Interviewer: The target is a phage tail assembly protein, or possibly one domain of it: MIVTLTKEITVGGEKVKELTIRAPEYDEIAKFGMPFSYSDHGSAKIDMSCTLAYLPVLADIPPSSAKQLLPKDLVTISMQIVGFFTASEVSVS

The starting binder is a nanobody: QVQLQESGGGLVQAGGSLRLSCAASGGTFSDYAMGWFRQAPGKEREFVAASTDDGGGTYYADSVRGRFTISRDNAKNTVYLEMNSLKPEDTAVYYCAAAILRRDSSGKEYVDMFWGQGTQVTVSS

Numbering each chain sequentially, how does it sit?

Designer: Its CDR3 pairs backbone to backbone with target Ala44, Ile46 and Met48, while binder Val111 and Met113 lean against the helix bearing target Val75 and Met79. CDR2 meets target Thr4 and Lys72, and the framework reaches both ends of the target chain. All structures and binding effects here are computed, not measured.

Interviewer: Is the binder mutant p.Gly56His/p.Ala99Asp/p.Glu109Phe beneficial, detrimental or neutral?

Designer: Detrimental, by prediction, so the starting design stays. No reliable pose emerges, leaving the new contacts unknown. Ala99 rests against target Met79, where a buried charge could be costly, but the changes cannot be separated.

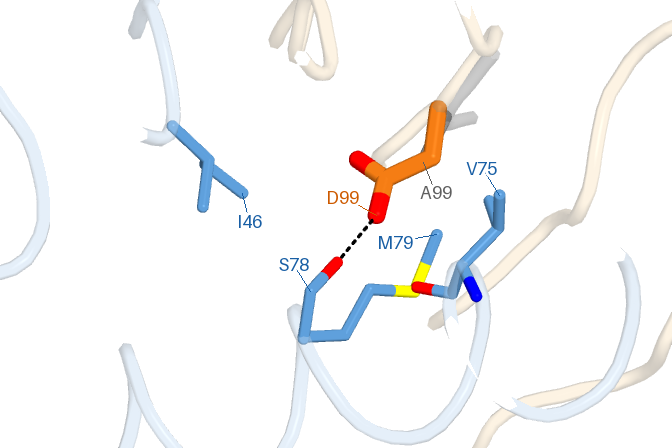
The p.Ala99Asp change near target Val75 and Met79, with the old side chain gray, the new one orange and target residues blue. Here and below, any dashes link polar atoms that lie close in one sampled model; a bond that most other predictions lack is treated as absent in the text.

Interviewer: Does p.Tyr59Val weaken the interaction?

Designer: No, the predicted interaction tightens greatly, making this the current lead. In CDR2, valine keeps tyrosine's contacts with target Val3 and Gln80 but gives up others, including hydrogen bonds to target Asp73 and Thr76. Binder Phe47 and Ala50 now reach target Met79, suggesting that the smaller side chain lets the surfaces settle closer.

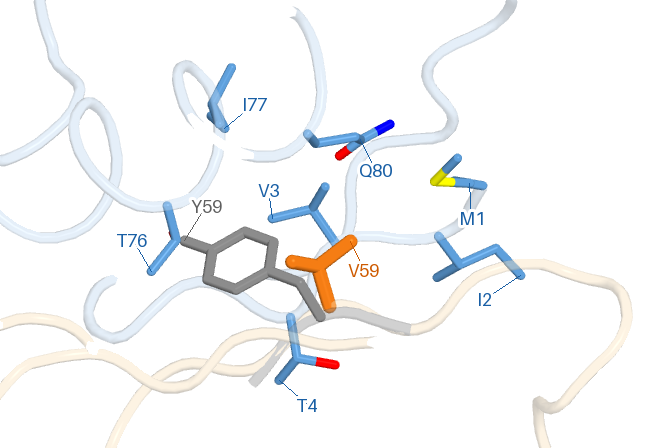
The p.Tyr59Val change with target Val3, Thr76 and Gln80.

Interviewer: Is p.Ala50Phe/p.Asp53Phe/p.Met113Gln/p.Phe114Lys likely to strengthen binding?

Designer: No, it is predicted to weaken it greatly. Phe50 loses target Thr76, Phe53 forfeits a salt bridge to target Lys72, and Lys114 stays against target Ser43. Gln113 loses methionine's packing with target Ala44, Ile46 and Val82, perhaps because an amide suits that greasy pocket poorly.

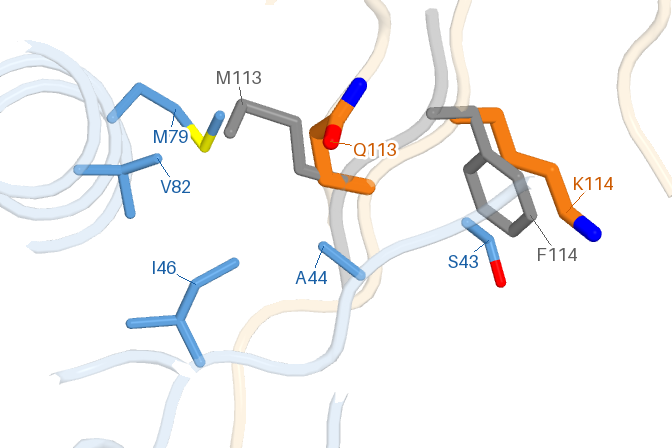
The p.Met113Gln/p.Phe114Lys changes with target Ser43, Ile46 and Val82.

Interviewer: Following p.Tyr110Phe, how does the binder compare with the current lead?

Designer: It binds comparably in the model and is not kept. Either ring lies against target Lys45, so the hydroxyl seems dispensable.

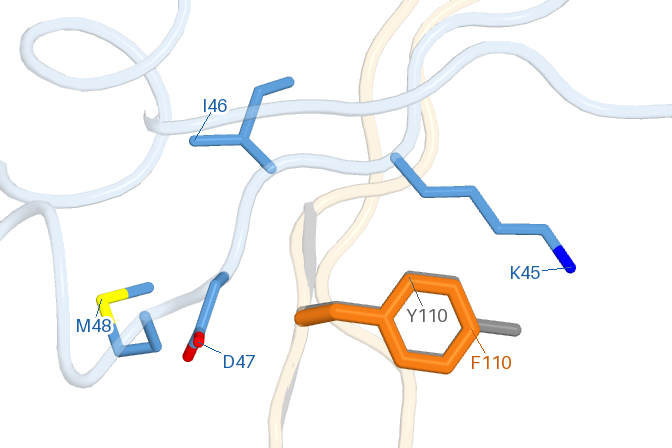
The p.Tyr110Phe change beside target Lys45.

Interviewer: Say whether p.Asp54Arg/p.Val111Phe/p.Phe114Leu raises binding.

Designer: It doesn't; predicted binding falls sharply. Arg54 replaces a salt bridge to target Lys72 with a probably repulsive positive charge. Phe111 trades target Ser78 for Met48, the binder's backbone bond to Met48 disappears, and Leu114 only grazes target Ser43. Any of these could contribute.

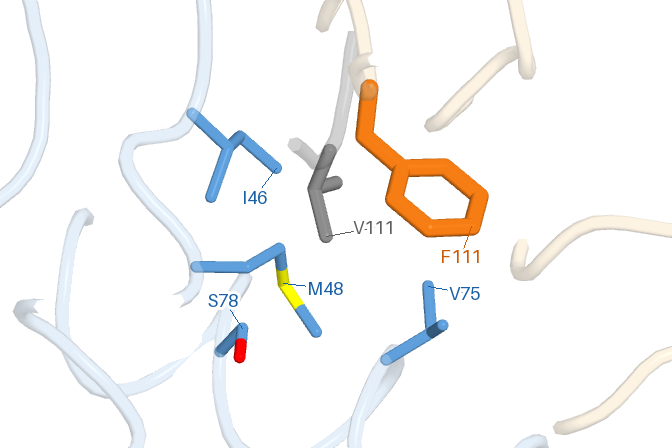
The p.Val111Phe change among target Ile46, Met48 and Val75.

Interviewer: How would you label p.Gly57His/p.Ala97Thr/p.Tyr110His/p.Phe114Trp?

Designer: Detrimental, as modelled. His57 gains a hydrogen bond to target Thr4's backbone, and the other changed positions keep similar contacts. However, binder Thr52 loses target Thr6 and Thr76, so added bulk may be displacing CDR2.

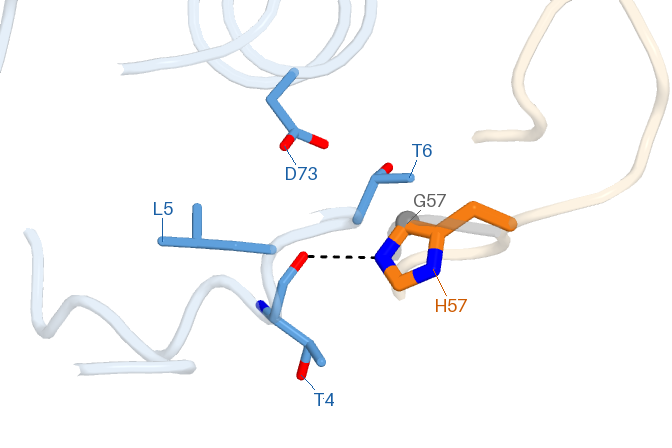
The p.Gly57His change near target Thr4 and Thr6.

Interviewer: Does p.Ala99Gly/p.Leu101Trp/p.Asp112Glu weaken the interaction?

Designer: No, it is predicted to tighten, and this becomes the current lead. Where leucine only skims the surface, Trp101 spreads across target Met48, Pro71, Leu74 and Val75, a hydrophobic patch that plausibly suits a broad ring. Glu112 keeps the hydrogen bond to target Ser43 and adds packing, while Gly99 withdraws from target Met79. No change can claim sole credit.

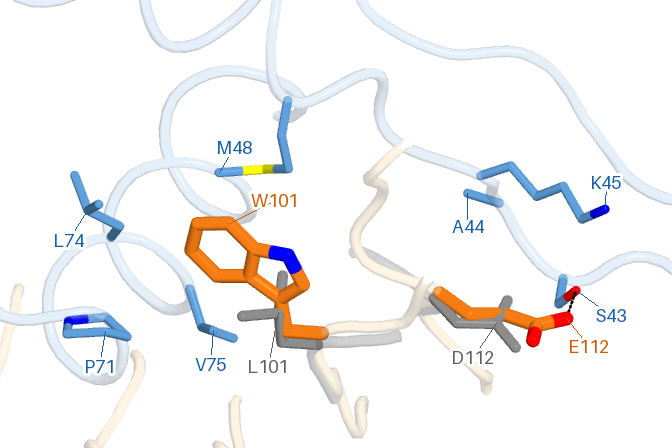
The p.Leu101Trp/p.Asp112Glu changes with target Ser43, Met48, Pro71 and Leu74.

Interviewer: Is p.Asp53Asn/p.Tyr110Val/p.Phe114Leu likely to strengthen binding?

Designer: No, the prediction is neutral, so the lead stands. Val110 and Leu114 still meet target Lys45 and Ser43, so neither seems to need a ring. Asn53 drops the salt bridge to target Lys72 and binder Glu112 loses Ser43, perhaps offset by binder Asp104 pairing with Lys45.

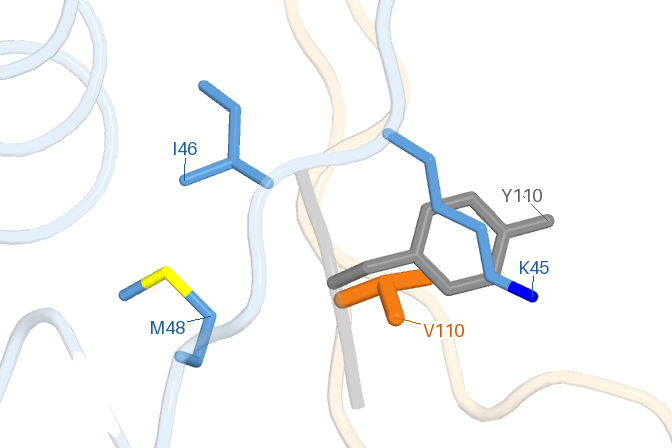
The p.Tyr110Val change beside target Lys45.

Interviewer: How does p.Ser51Ile/p.Gly99Leu/p.Glu112Tyr compare with the current lead?

Designer: Its predicted binding is comparable, and it is set aside. Ile51 remains marginal, Leu99 reaches target Met79, and Tyr112 swaps the hydrogen bond to target Ser43 for packing against target Lys45. Gains and losses may cancel.

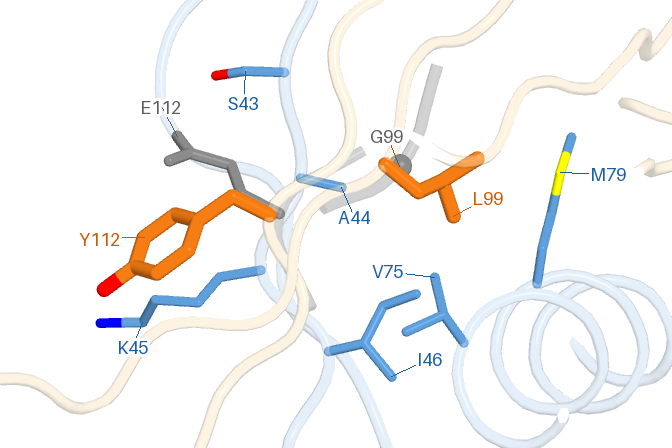
The p.Gly99Leu/p.Glu112Tyr changes with target Ser43, Lys45 and Met79.

Interviewer: Say whether p.Met113Val raises binding.

Designer: It doesn't; it lowers computed binding. The backbone bond to target Ala44 survives, but packing with target Ala44, Ile46, Met79 and Val82 disappears. Valine is hydrophobic too, yet apparently too short to fill this pocket.

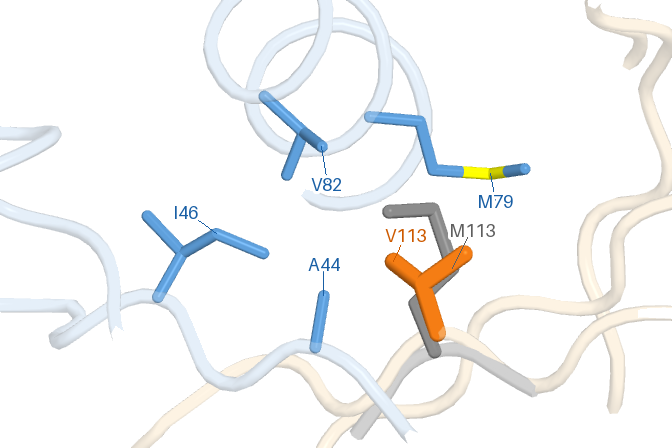
The p.Met113Val change among target Ala44, Ile46, Met79 and Val82.

Interviewer: Which label fits p.Asp53Ser?

Designer: Neutral, by prediction, so the lead is unchanged. The salt bridge to target Lys72 goes, but binder Asp54 keeps its own and nestles closer. That neighboring acid seems sufficient.

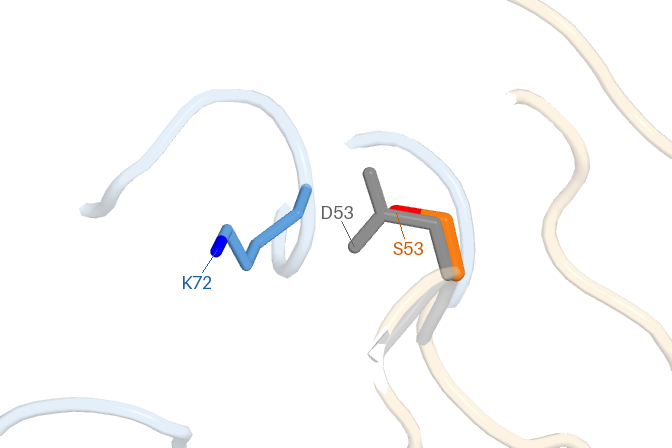
The p.Asp53Ser change near target Lys72.

Interviewer: Does p.Gly99Ala weaken the interaction?

Designer: No, the modelled interaction is essentially unaffected, and glycine stays. The methyl restores contact with target Met79 without evident benefit. This reversal suggests that the earlier gain comes from binder Trp101, Glu112 or both.

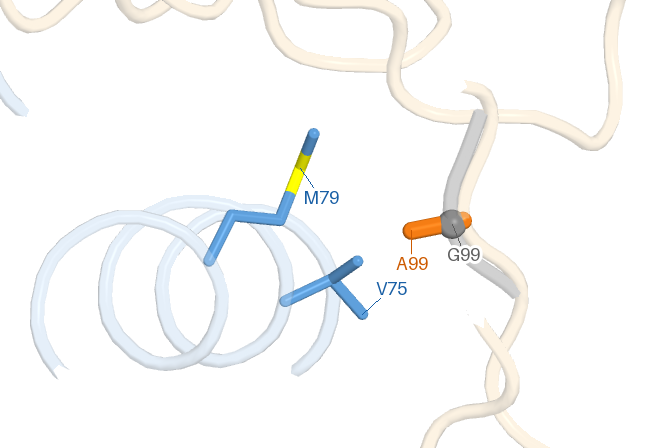
The p.Gly99Ala change near target Val75 and Met79.

Interviewer: Is p.Met34Asp/p.Ala97Leu/p.Tyr110Gln likely to strengthen binding?

Designer: No, it is expected to weaken it. Gln110 still meets target Lys45, and Leu97 gains target Met79 as binder Met113 loses it, hinting at crowding. Asp34 hardly reaches the target, but this position usually faces the nanobody's core, where a charge could disturb the fold.

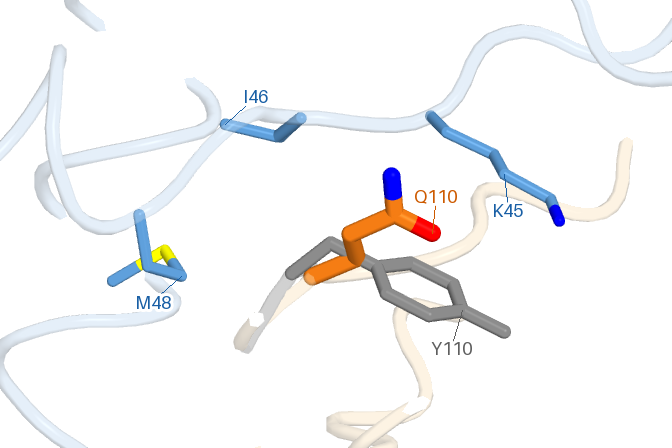
The p.Tyr110Gln change beside target Lys45.

Interviewer: Following p.Thr52Gly/p.Gly56Tyr/p.Tyr110Gln/p.Glu112Gln, how does the binder compare?

Designer: It binds far worse than the current lead in the model. Gly52 surrenders threonine's packing with target Thr6, Lys72, Asp73 and Thr76, and Tyr56 adds little. Gln110 keeps target Lys45, but Gln112 loses target Ser43. The emptied space at 52 is a plausible contributor.

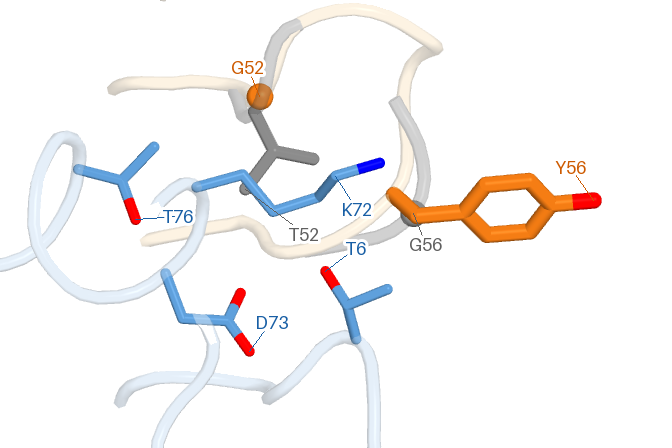
The p.Thr52Gly/p.Gly56Tyr changes with target Thr6, Lys72 and Thr76.

Interviewer: Say whether p.Thr52His/p.Asp53Tyr/p.Thr58Ser/p.Met113Ser raises binding.

Designer: It doesn't; predicted binding drops steeply. His52 gains hydrogen bonds to target Thr6, Lys72, Asp73 and Thr76, Tyr53 trades its salt bridge for packing, and Ser58 keeps the backbone bond to target Thr4. Ser113, like valine, vacates the hydrophobic pocket, which may outweigh the new bonds.

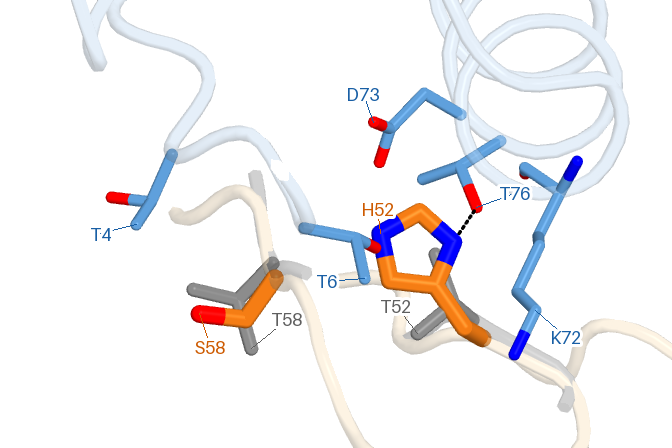
The p.Thr52His/p.Thr58Ser changes with target Thr4, Thr6, Asp73 and Thr76.

Interviewer: Is p.Asp54Gly/p.Gly56His/p.Glu109Tyr/p.Val111Leu beneficial, detrimental or neutral?

Designer: Strongly detrimental, as computed. Gly54 abandons the salt bridge to target Lys72, His56 makes only glancing contact, and Tyr109 loses the backbone bond to target Met48. Leu111 shifts from target Val75 toward Ser78 and Met79, possibly unsettling binder Trp101 and Met113, which both lose some packing.

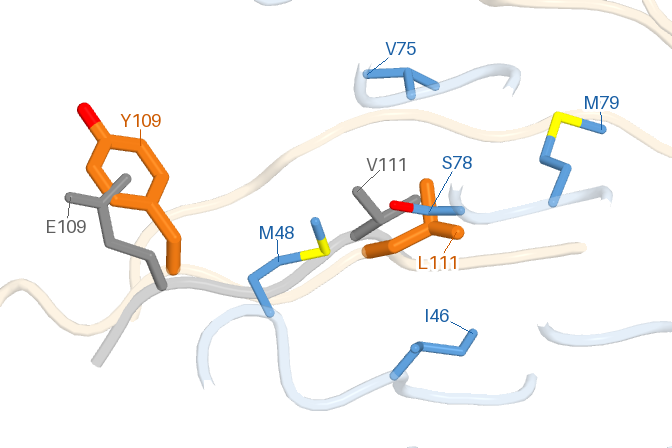
The p.Glu109Tyr/p.Val111Leu changes with target Met48, Val75 and Met79.

Interviewer: Does p.Thr28Ile/p.Ser51Asn/p.Asp53Ser/p.Glu109Pro weaken the interaction?

Designer: No, the predicted interaction tightens, giving a new lead. Ile28 makes no lasting contact, Asn51 only brushes target Thr76, and Ser53 drops the salt bridge, a change that is neutral alone. Pro109 loses the backbone bond to target Met48, while binder Trp101 gains one to target Pro71's backbone. Proline might stiffen CDR3 helpfully, but the contacts do not clearly explain the gain.

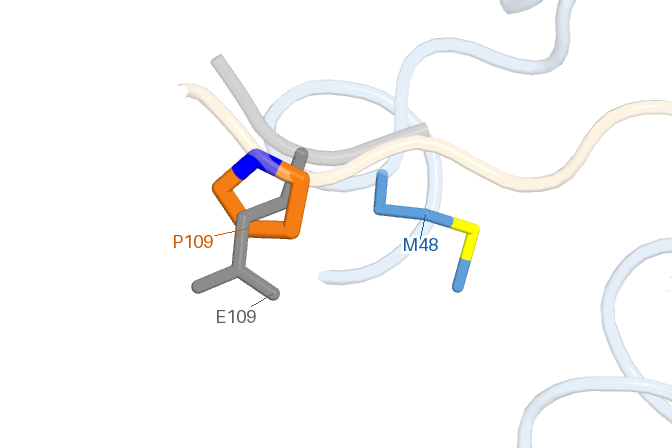
The p.Glu109Pro change near target Met48.

Interviewer: Which design is best overall?

Designer: That last mutant, with a confidently modelled interface and far better predicted binding than the start. It carries p.Thr28Ile/p.Ser51Asn/p.Asp53Ser/p.Tyr59Val/p.Ala99Gly/p.Leu101Trp/p.Glu109Pro/p.Asp112Glu.

Its sequence is: QVQLQESGGGLVQAGGSLRLSCAASGGIFSDYAMGWFRQAPGKEREFVAANTSDGGGTVYADSVRGRFTISRDNAKNTVYLEMNSLKPEDTAVYYCAAGIWRRDSSGKPYVEMFWGQGTQVTVSS

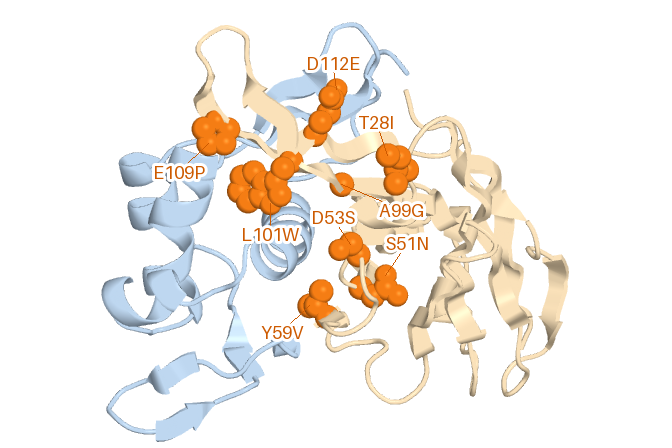
The whole final complex, with the target pale blue, the binder pale orange and side chains that differ from the start as orange spheres.

Interviewer: What does this target want from a binder?

Designer: The predictions favor well-fitted hydrophobic side chains along its helix. Single changes support a compact valine at binder position 59, against target Val3 and Gln80, and a long methionine at 113, between target Ala44, Met79 and Val82. Combined changes point less firmly to tryptophan at 101 over target Met48 and Pro71, valine at 111, threonine at 52 and an acid at 54 facing target Lys72. Backbone bonds from binder 58, 111 and 113 persist, while 53, 99, 110 and 114 tolerate some variety.

The predictions argue against short or polar residues at 113 and, more tentatively, positive charge beside target Lys72 or bulk at binder 56 and 57. Extra hydrogen bonds do not appear to repay lost packing.